A binder for this site on the Roadblock/LAMTOR2 domain-containing protein from Geobacteraceae has a mixed chemical problem to solve. An exposed strand edge offers backbone hydrogen bonds, hydrophobic side chains lie beside it, and loops and positively charged arginines border the patch.

The target sequence: MPFKRLLTSLVEAVPGASGAILADWEGEAVEQHTDGDAFEIKVAAAHWGILLTHFKGLHHKYETGPVQQSVITTDQQHVIVGAVGDDYALVMTMNRNALPLLALNKFRETAALLHKEIY

The starting design, a 75-residue minibinder: GVTVIINEYENGELLLTAFDDEGRILALKKGKSIEELEESIDDDPEYVEDDFTEEEIEEAKEAMREALEELKRNQ

Structure prediction before any mutation:
């Protein structure tokens, strides 16, 4: 119950947000909330998995500490991805008119609450 | 199109990466702030010739500038 409520609150706190998903690192949803197409949030989660693989290949050249968050900008949207402990990721999508720094602040708060619930 | 990713690491450092539609890296920049990243976009030959044309590299630069500008919009 708390996972769905936390994701819903995150999306509702950010004008222009379209959804959020808590996933394991294989990309399987633990919980999700979307105001729109569930396919978009699943595509974002899969995209993060692919891109994380590329970043792991670059680590030893460009600073290798843990990634706290990533902000991804495509033609159509912004996406924020961040780790929740070692086993999960939080993903949030928003249109490009959204306020990314507000989203990042709310994202960090939600990620911390999810961490507390899981661990 | 070009996908732009900004990673924030626990030590506060940022990594700016631009990818093509195939996931190949067009550009990669390291900095300590969004402003530092913006200043570095045009600086260097790190836009490596991995089969990318000058036009593809310029498209990546524009995409990176736009992504950083949008991140600053909340301020």
């Amino acid at each position: 119950m708390p996972f769905k409520r936390l994701l819903t609150s995150l999306v509702e706190a950010v004008p222009g947000a379209s959804g959020a998903i808590l996933a394991d690192w294989e990309g399987e949803a633990v919980e999700q909330h979307t105001d729109g197409d569930a396919f978009e949030i699943k595509v974002a989660a899969a995209h993060w998995g692919i891109l994380l693989t590329h970043f792991k290949g670059l680590h030893h050249k460009y600073e290798t500490g843990p990634v706290q968050q990533s902000v991804i900008t495509t033609d159509q949207q912004h996406v924020i991805v961040g780790a929740v402990g070692d086993d999960y990721a939080l993903v949030m999508t928003m249109n490009r008119n959204a306020l990314p720094l507000l989203a990042l602040n709310k994202f960090r708060e939600t990620a911390a609450l999810l961490h507390k619930e899981i661990y | 199109g070009v996908t732009v990713i900004i990673n924030e690491y626990e030590n506060g450092e940022l990594l700016l990466t631009a990818f093509d539609d195939e996931g190949r890296i067009l550009a990669l920049k390291k900095g300590k702030s969004i402003e530092e990243l913006e200043e570095s976009i045009d600086d260097d030959p790190e836009y490596v010739e991995d089969d990318f044309t000058e036009e593809e590299i310029e498209e990546a630069k524009e995409a990176m500038r736009e992504a950083l500008e949008e991140l600053k919009r909340n301020q």

All structures and binding changes here are computed predictions, not measurements.

At the start, the binder's first strand pairs with the target's Gln68 to Thr73, while its second helix and tail reach toward the target's His78 and Arg96 to Leu101. Each mutant is made from the running best, initially this design, and every substitution is in the binder.

## Mutant 1: p.Asn74Pro

The p.Asn74Pro variant's predicted binding roughly parallels the running best. Asn74, in the binder's tail, rests against the target's Leu99 and Pro100, whereas proline only grazes Leu99. That packing apparently contributes little. The substitution is not kept.

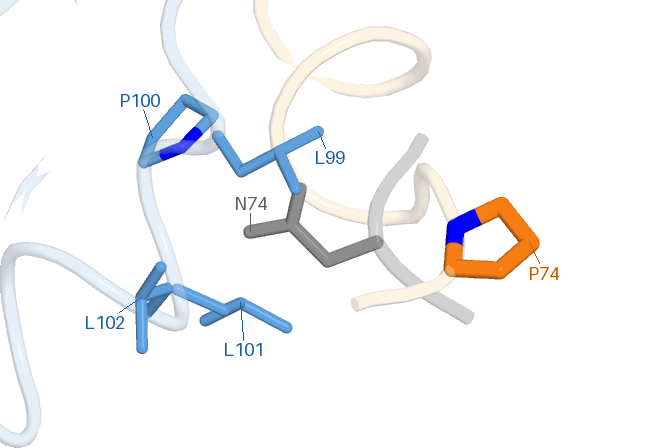
Close-up of p.Asn74Pro near target Leu99 to Leu102, with the old side chain gray, the new one orange and target residues blue. These views use one predicted model apiece and draw its polar contacts as dashes; the text counts only contacts that most of the models share.

## Mutant 2: p.Tyr9Arg

For the p.Tyr9Arg variant, the interface is predicted to bind far worse. Tyr9, on the binder's first strand, lies across the target's Gly65, Pro66 and Val67. Arginine instead contacts target Thr64 and hydrogen-bonds to its backbone, and binder Glu10 loses its backbone bond to Pro66. A flexible, charged chain probably supports this loop less well than a flat ring, so tyrosine stays.

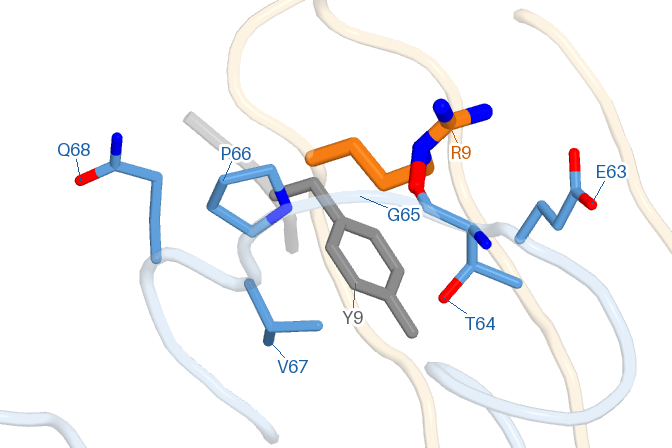
The p.Tyr9Arg substitution beside target Glu63 to Gln68.

## Mutant 3: p.Val4Phe

Set against the running best, p.Val4Phe is expected to underperform by a wide margin. This first-strand position retains its backbone hydrogen bond to target Thr73, but in the binder's second helix, Ala67 loses contact with Thr73 and Glu70 with target His78. The bulky ring may displace that helix. Valine is retained.

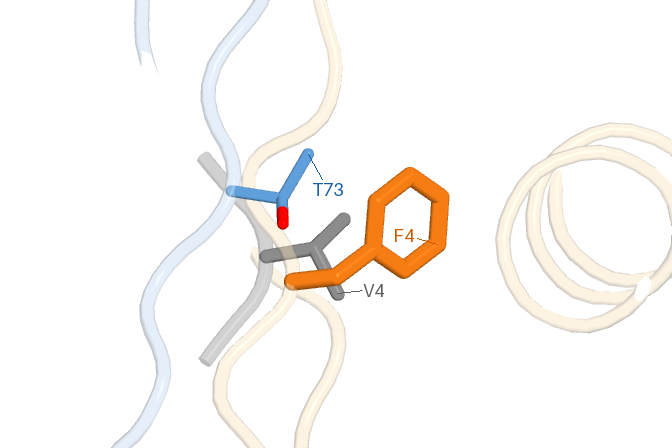
The p.Val4Phe substitution with target Thr73.

## Mutant 4: p.Leu71Phe and p.Asn74Pro

Together, p.Leu71Phe and p.Asn74Pro leave modelled affinity about unchanged. Leu71, on the binder's second helix, touches target Val71, and phenylalanine extends that contact to target Leu101 and Leu104. Proline again only brushes target Leu99, which binder Arg73 now leans on. Since proline alone is also about neutral, the larger ring seems tolerated without adding much. Neither is carried forward.

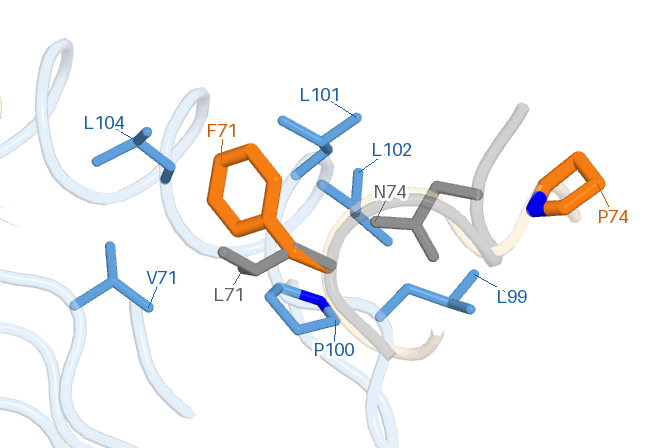
The p.Leu71Phe and p.Asn74Pro substitutions near target Val71, Leu99, Pro100, Leu101 and Leu104.

## Mutant 5: p.Thr3Ser and p.Glu8Pro

With p.Thr3Ser and p.Glu8Pro, predicted binding falls far below the running best, and no reliable bound arrangement emerges. Both positions are on the first strand. Binder Thr3 makes only marginal contact, but Glu8 pairs with the backbone of target Gln68 and Gln69 and forms a salt bridge with Arg108. Proline has neither an amide hydrogen nor a charge, making it the likelier culprit, although it is not tested alone. Both are dropped.

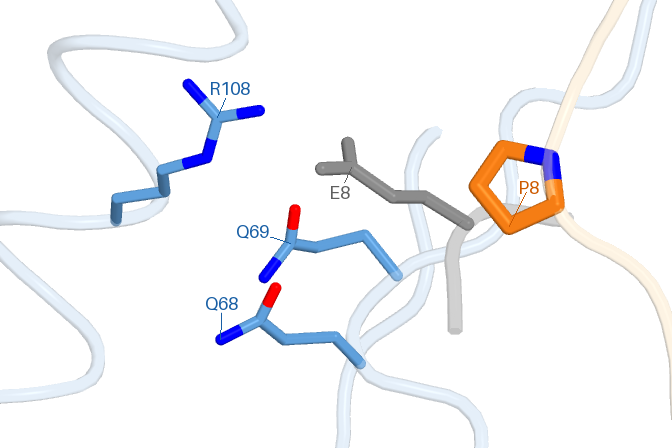
The p.Glu8Pro substitution, laid onto the earlier design's pose, with target Gln68, Gln69 and Arg108.

## Mutant 6: p.Tyr9Trp

For the p.Tyr9Trp variant, the modelled interface binds worse. Tryptophan keeps contact with target Pro66 and Val67 but trades Gly65 for Thr64, and binder Leu28 picks up target Leu58. The penalty is smaller than with arginine, suggesting that this loop suits an aromatic ring and fits tyrosine's shape better. The running best is unchanged.

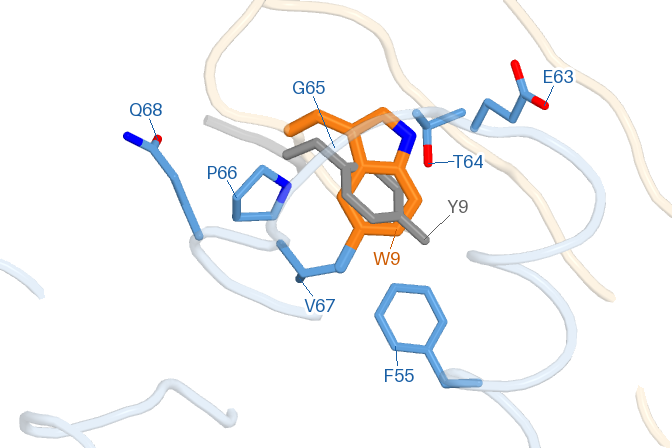
The p.Tyr9Trp substitution with target Phe55 and Glu63 to Gln68.

## Mutant 7: p.Val4Ala

The computed standing of p.Val4Ala is far below the running best. The backbone bond to target Thr73 survives, but binder Glu10 loses its bond to target Pro66, and new contacts with target Glu63 and Asn97 do not compensate. With both larger and smaller replacements faring badly, valine's size and preference for strands probably help hold the binder in shape. It stays.

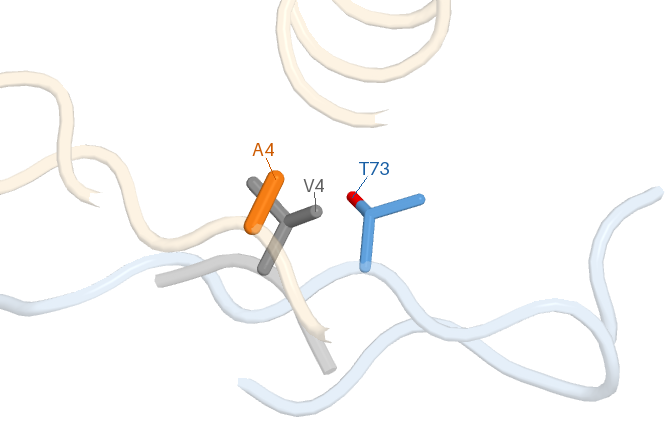
The p.Val4Ala substitution with target Thr73.

## Mutant 8: p.Leu71Lys and p.Arg73Lys

The p.Leu71Lys and p.Arg73Lys pair severely compromises predicted affinity, and the binder cannot be placed with confidence. Beforehand, binder Leu71 sits against target Val71, and Arg73 in the tail hydrogen-bonds to the backbone of target Arg96 and Ala98. Putting a charge on a hydrophobic patch is a plausible cause, but losing arginine's hydrogen bonds could also matter. Neither is kept.

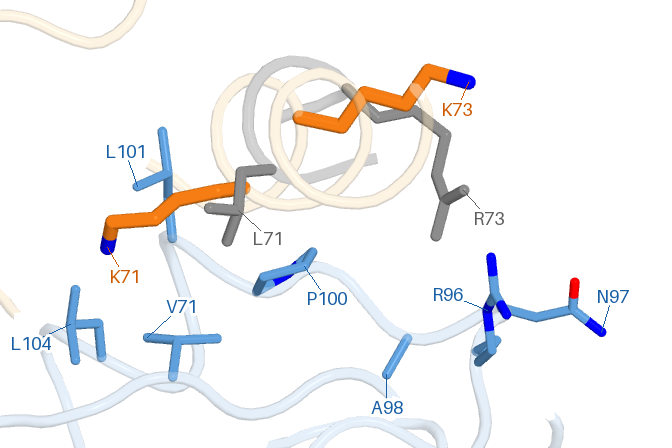
The p.Leu71Lys and p.Arg73Lys substitutions, laid onto the earlier design's pose, near target Val71, Arg96, Ala98 and Pro100.

## Mutant 9: p.Asn7Ser and p.Val48Asp

The variant carrying p.Asn7Ser and p.Val48Asp outperforms the running best in predicted binding. On the binder's first strand, serine preserves asparagine's hydrogen bond to target Ser70 while giving up contact with Phe55 and Val67. Binder position 48, in a loop, has no persistent target contact either way.

A smaller polar group may fit more easily beside those hydrophobic residues, or aspartate may suit the binder's loop, and the effects cannot be separated. This mutant becomes the running best.

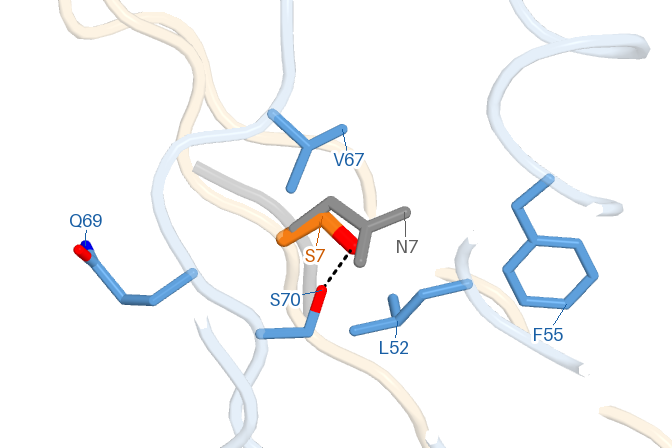
The p.Asn7Ser substitution among target Leu52, Phe55, Val67, Gln69 and Ser70.

## Mutant 10: p.Gln75Asn

For the p.Gln75Asn variant, the interface is expected to bind better. The binder's last residue goes from skimming target Leu99 to having no lasting contact. Elsewhere, binder Thr3 gains target Thr74, and binder Glu70 exchanges its hydrogen bond to His78 for contact with Pro100. Binder Tyr9 loses a hydrogen bond to target His59 and its packing against Pro66. These mixed shifts do not clearly explain the gain, but the substitution joins the running best.

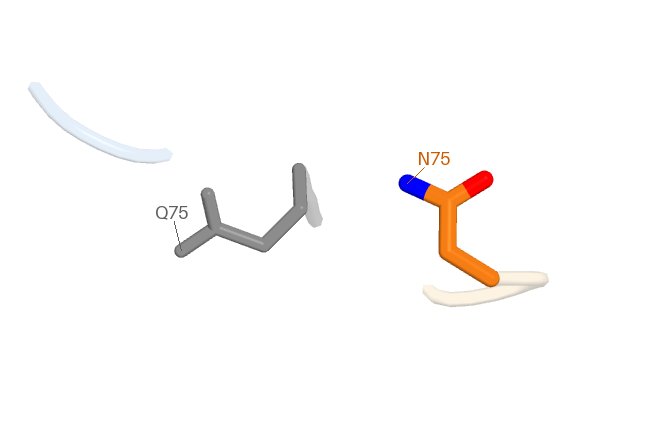
The p.Gln75Asn substitution, with the old binder laid onto the new pose.

## Mutant 11: p.Ser40Asn and p.Asp51Glu

Against the running best, the set p.Ser40Asn and p.Asp51Glu is predicted to underperform. These positions, in the binder's first helix and a loop, make no sustained target contact before or after. Binder Glu70 returns from target Pro100 to His78, binder Arg73 bonds to the backbone of Arg96, and binder Thr3 leaves Thr74. The effect is presumably indirect, and both substitutions are discarded.

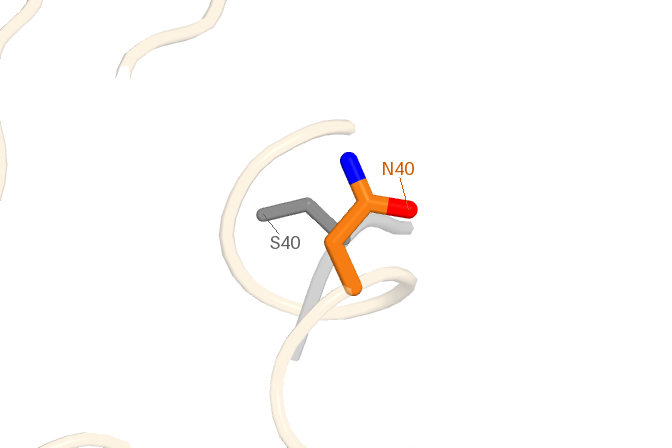
Close-up of the p.Ser40Asn substitution.

## Mutant 12: p.Ile5Ser and p.Ile6Met

Combining p.Ile5Ser with p.Ile6Met sharply reduces computed affinity. Ile5, on the binder's first strand, nestles against target Phe55 and Ile72, whereas serine hardly reaches the target. Methionine at position 6 keeps the backbone bond to target Val71. Lost hydrophobic packing at position 5 is the natural explanation, though methionine may share the blame. Both isoleucines stay.

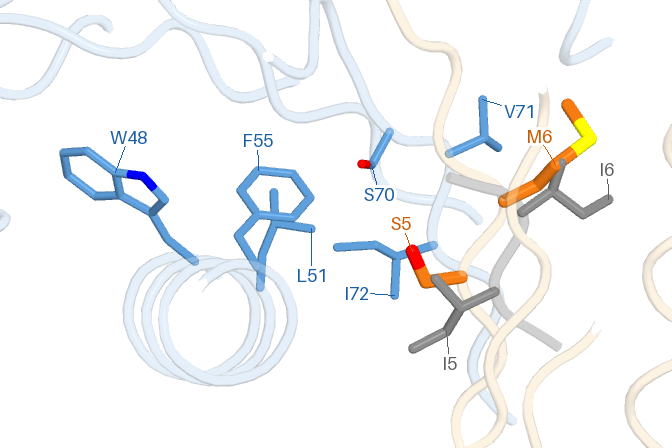
The p.Ile5Ser and p.Ile6Met substitutions near target Trp48, Leu51, Phe55 and Ser70 to Ile72.

## Mutant 13: p.Ile5Arg

The p.Ile5Arg variant's predicted binding greatly underperforms the running best. Arginine still reaches target Phe55 and Ile72 and adds Ser70, so contact alone is evidently not enough. Burying a charge there probably costs too much lost hydration. Like the serine mutant, this points to a need for a nonpolar side chain, and isoleucine is kept.

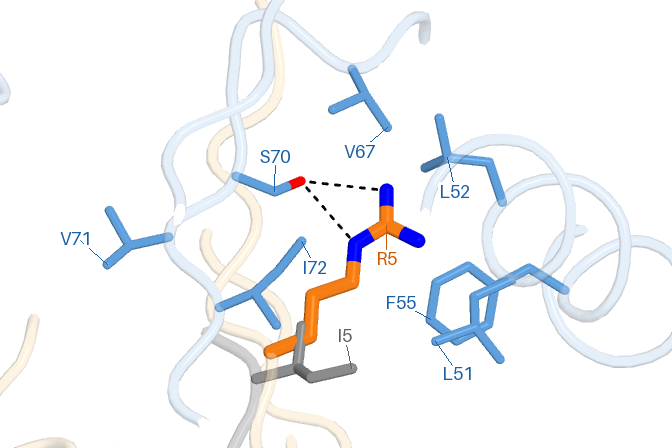
The p.Ile5Arg substitution among target residues including Phe55, Ser70 and Ile72.

## Mutant 14: p.Glu70Asp

For the p.Glu70Asp variant, the modelled interface binds much as before. The shorter acid on the binder's second helix retains the salt bridge to target Arg96 and contact with Pro100, and also touches His78. Binder Thr17 and Ile25 gain target His59 and Leu58, respectively, without net benefit. Either carboxylate seems adequate, and glutamate remains.

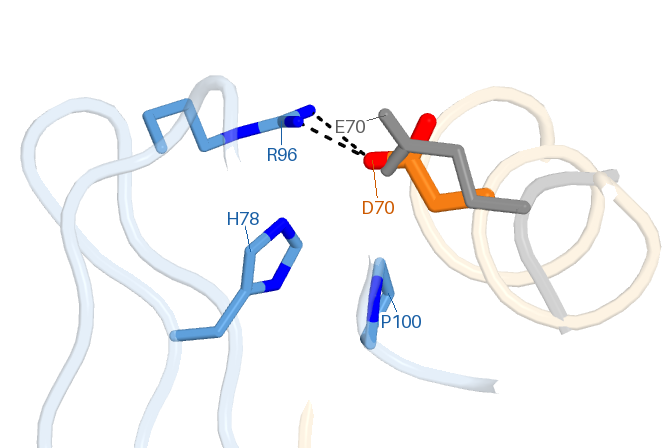
The p.Glu70Asp substitution with target His78, Arg96 and Pro100.

## Mutant 15: p.Pro45Ile

In predicted standing, p.Pro45Ile roughly matches the running best. Neither residue at this binder loop position holds a contact with the target. Binder Arg73 comes close to the similarly charged target Arg108, with no evident penalty. The substitution is not adopted.

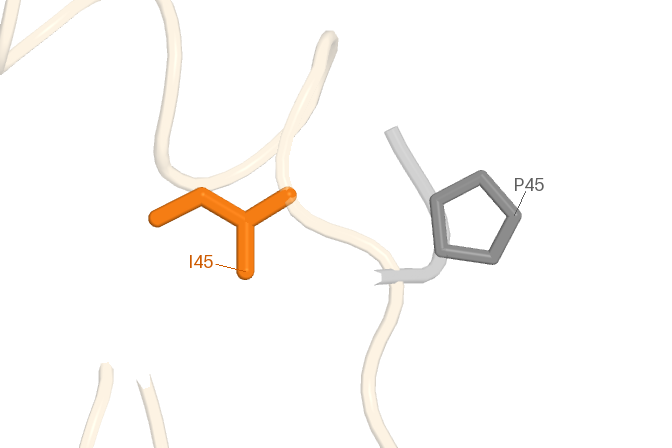
The p.Pro45Ile substitution, with the old binder laid onto the new pose.

## Mutant 16: p.Lys30Arg and p.Tyr47Pro

The p.Lys30Arg and p.Tyr47Pro pair compromises expected affinity. Lys30, on the binder's third strand, only brushes target Tyr62 and Thr64, while arginine lies against Tyr62 and hydrogen-bonds to its backbone. Binder loop position 47 has no stable target contact in either form. The contacts do not explain the loss; proline might strain the loop, but it is not tested separately. Neither is kept.

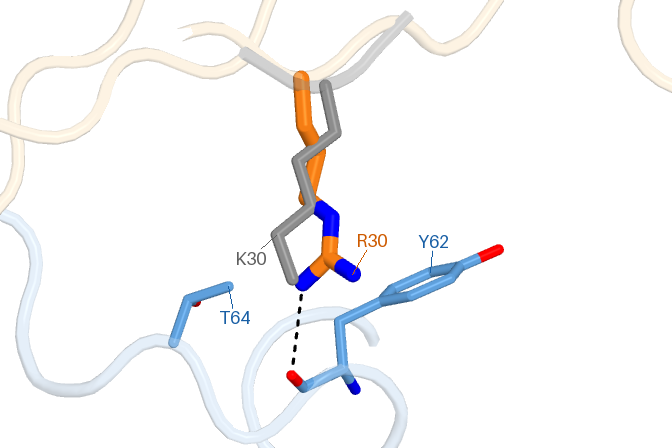
The p.Lys30Arg substitution with target Tyr62 and Thr64.

## What this target wants

The overall best is mutant 10, which carries p.Asn7Ser, p.Val48Asp and p.Gln75Asn. It is predicted to bind far better than the starting design, and its interface is modelled with confidence.

Its sequence: GVTVIISEYENGELLLTAFDDEGRILALKKGKSIEELEESIDDDPEYDEDDFTEEEIEEAKEAMREALEELKRNN

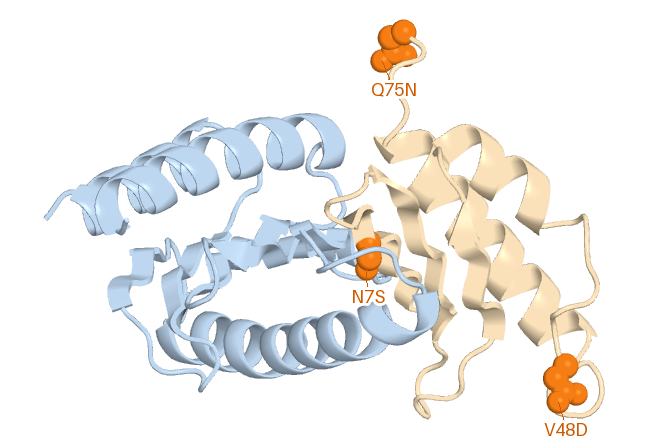
The whole final complex, with the target pale blue, the binder pale orange and side chains that differ from the start as orange spheres.

The predictions favor a binder strand whose backbone pairs with the target's edge, here through binder positions 4, 6, 8 and the adjoining 10, running from target Thr73 to Pro66. Along that strand they prefer valine at 4, a hydrophobic residue such as isoleucine at 5 against target Phe55 and Ile72, and tyrosine at 9 against the target's Thr64 to Val67 loop. The best design also has a small hydrogen-bonding residue at 7 facing target Ser70, though its separate benefit is unproven, and glutamate at 8 facing target Arg108.

On the second helix, the favored arrangement places acids at 66 and 70 beside target Arg96, with either acid serving at 70, and leucine or phenylalanine at 71 over target Val71. In the tail, asparagine is preferred to glutamine at 75, for unclear reasons.

The predictions argue against resizing Val4, replacing Tyr9 or putting a charge at position 5. On the weaker evidence of paired substitutions, they also discourage serine at 5, proline in the pairing strand and lysine at 71. Extra contacts alone are a poor guide to predicted affinity, and positions away from the interface cannot be assumed free to change.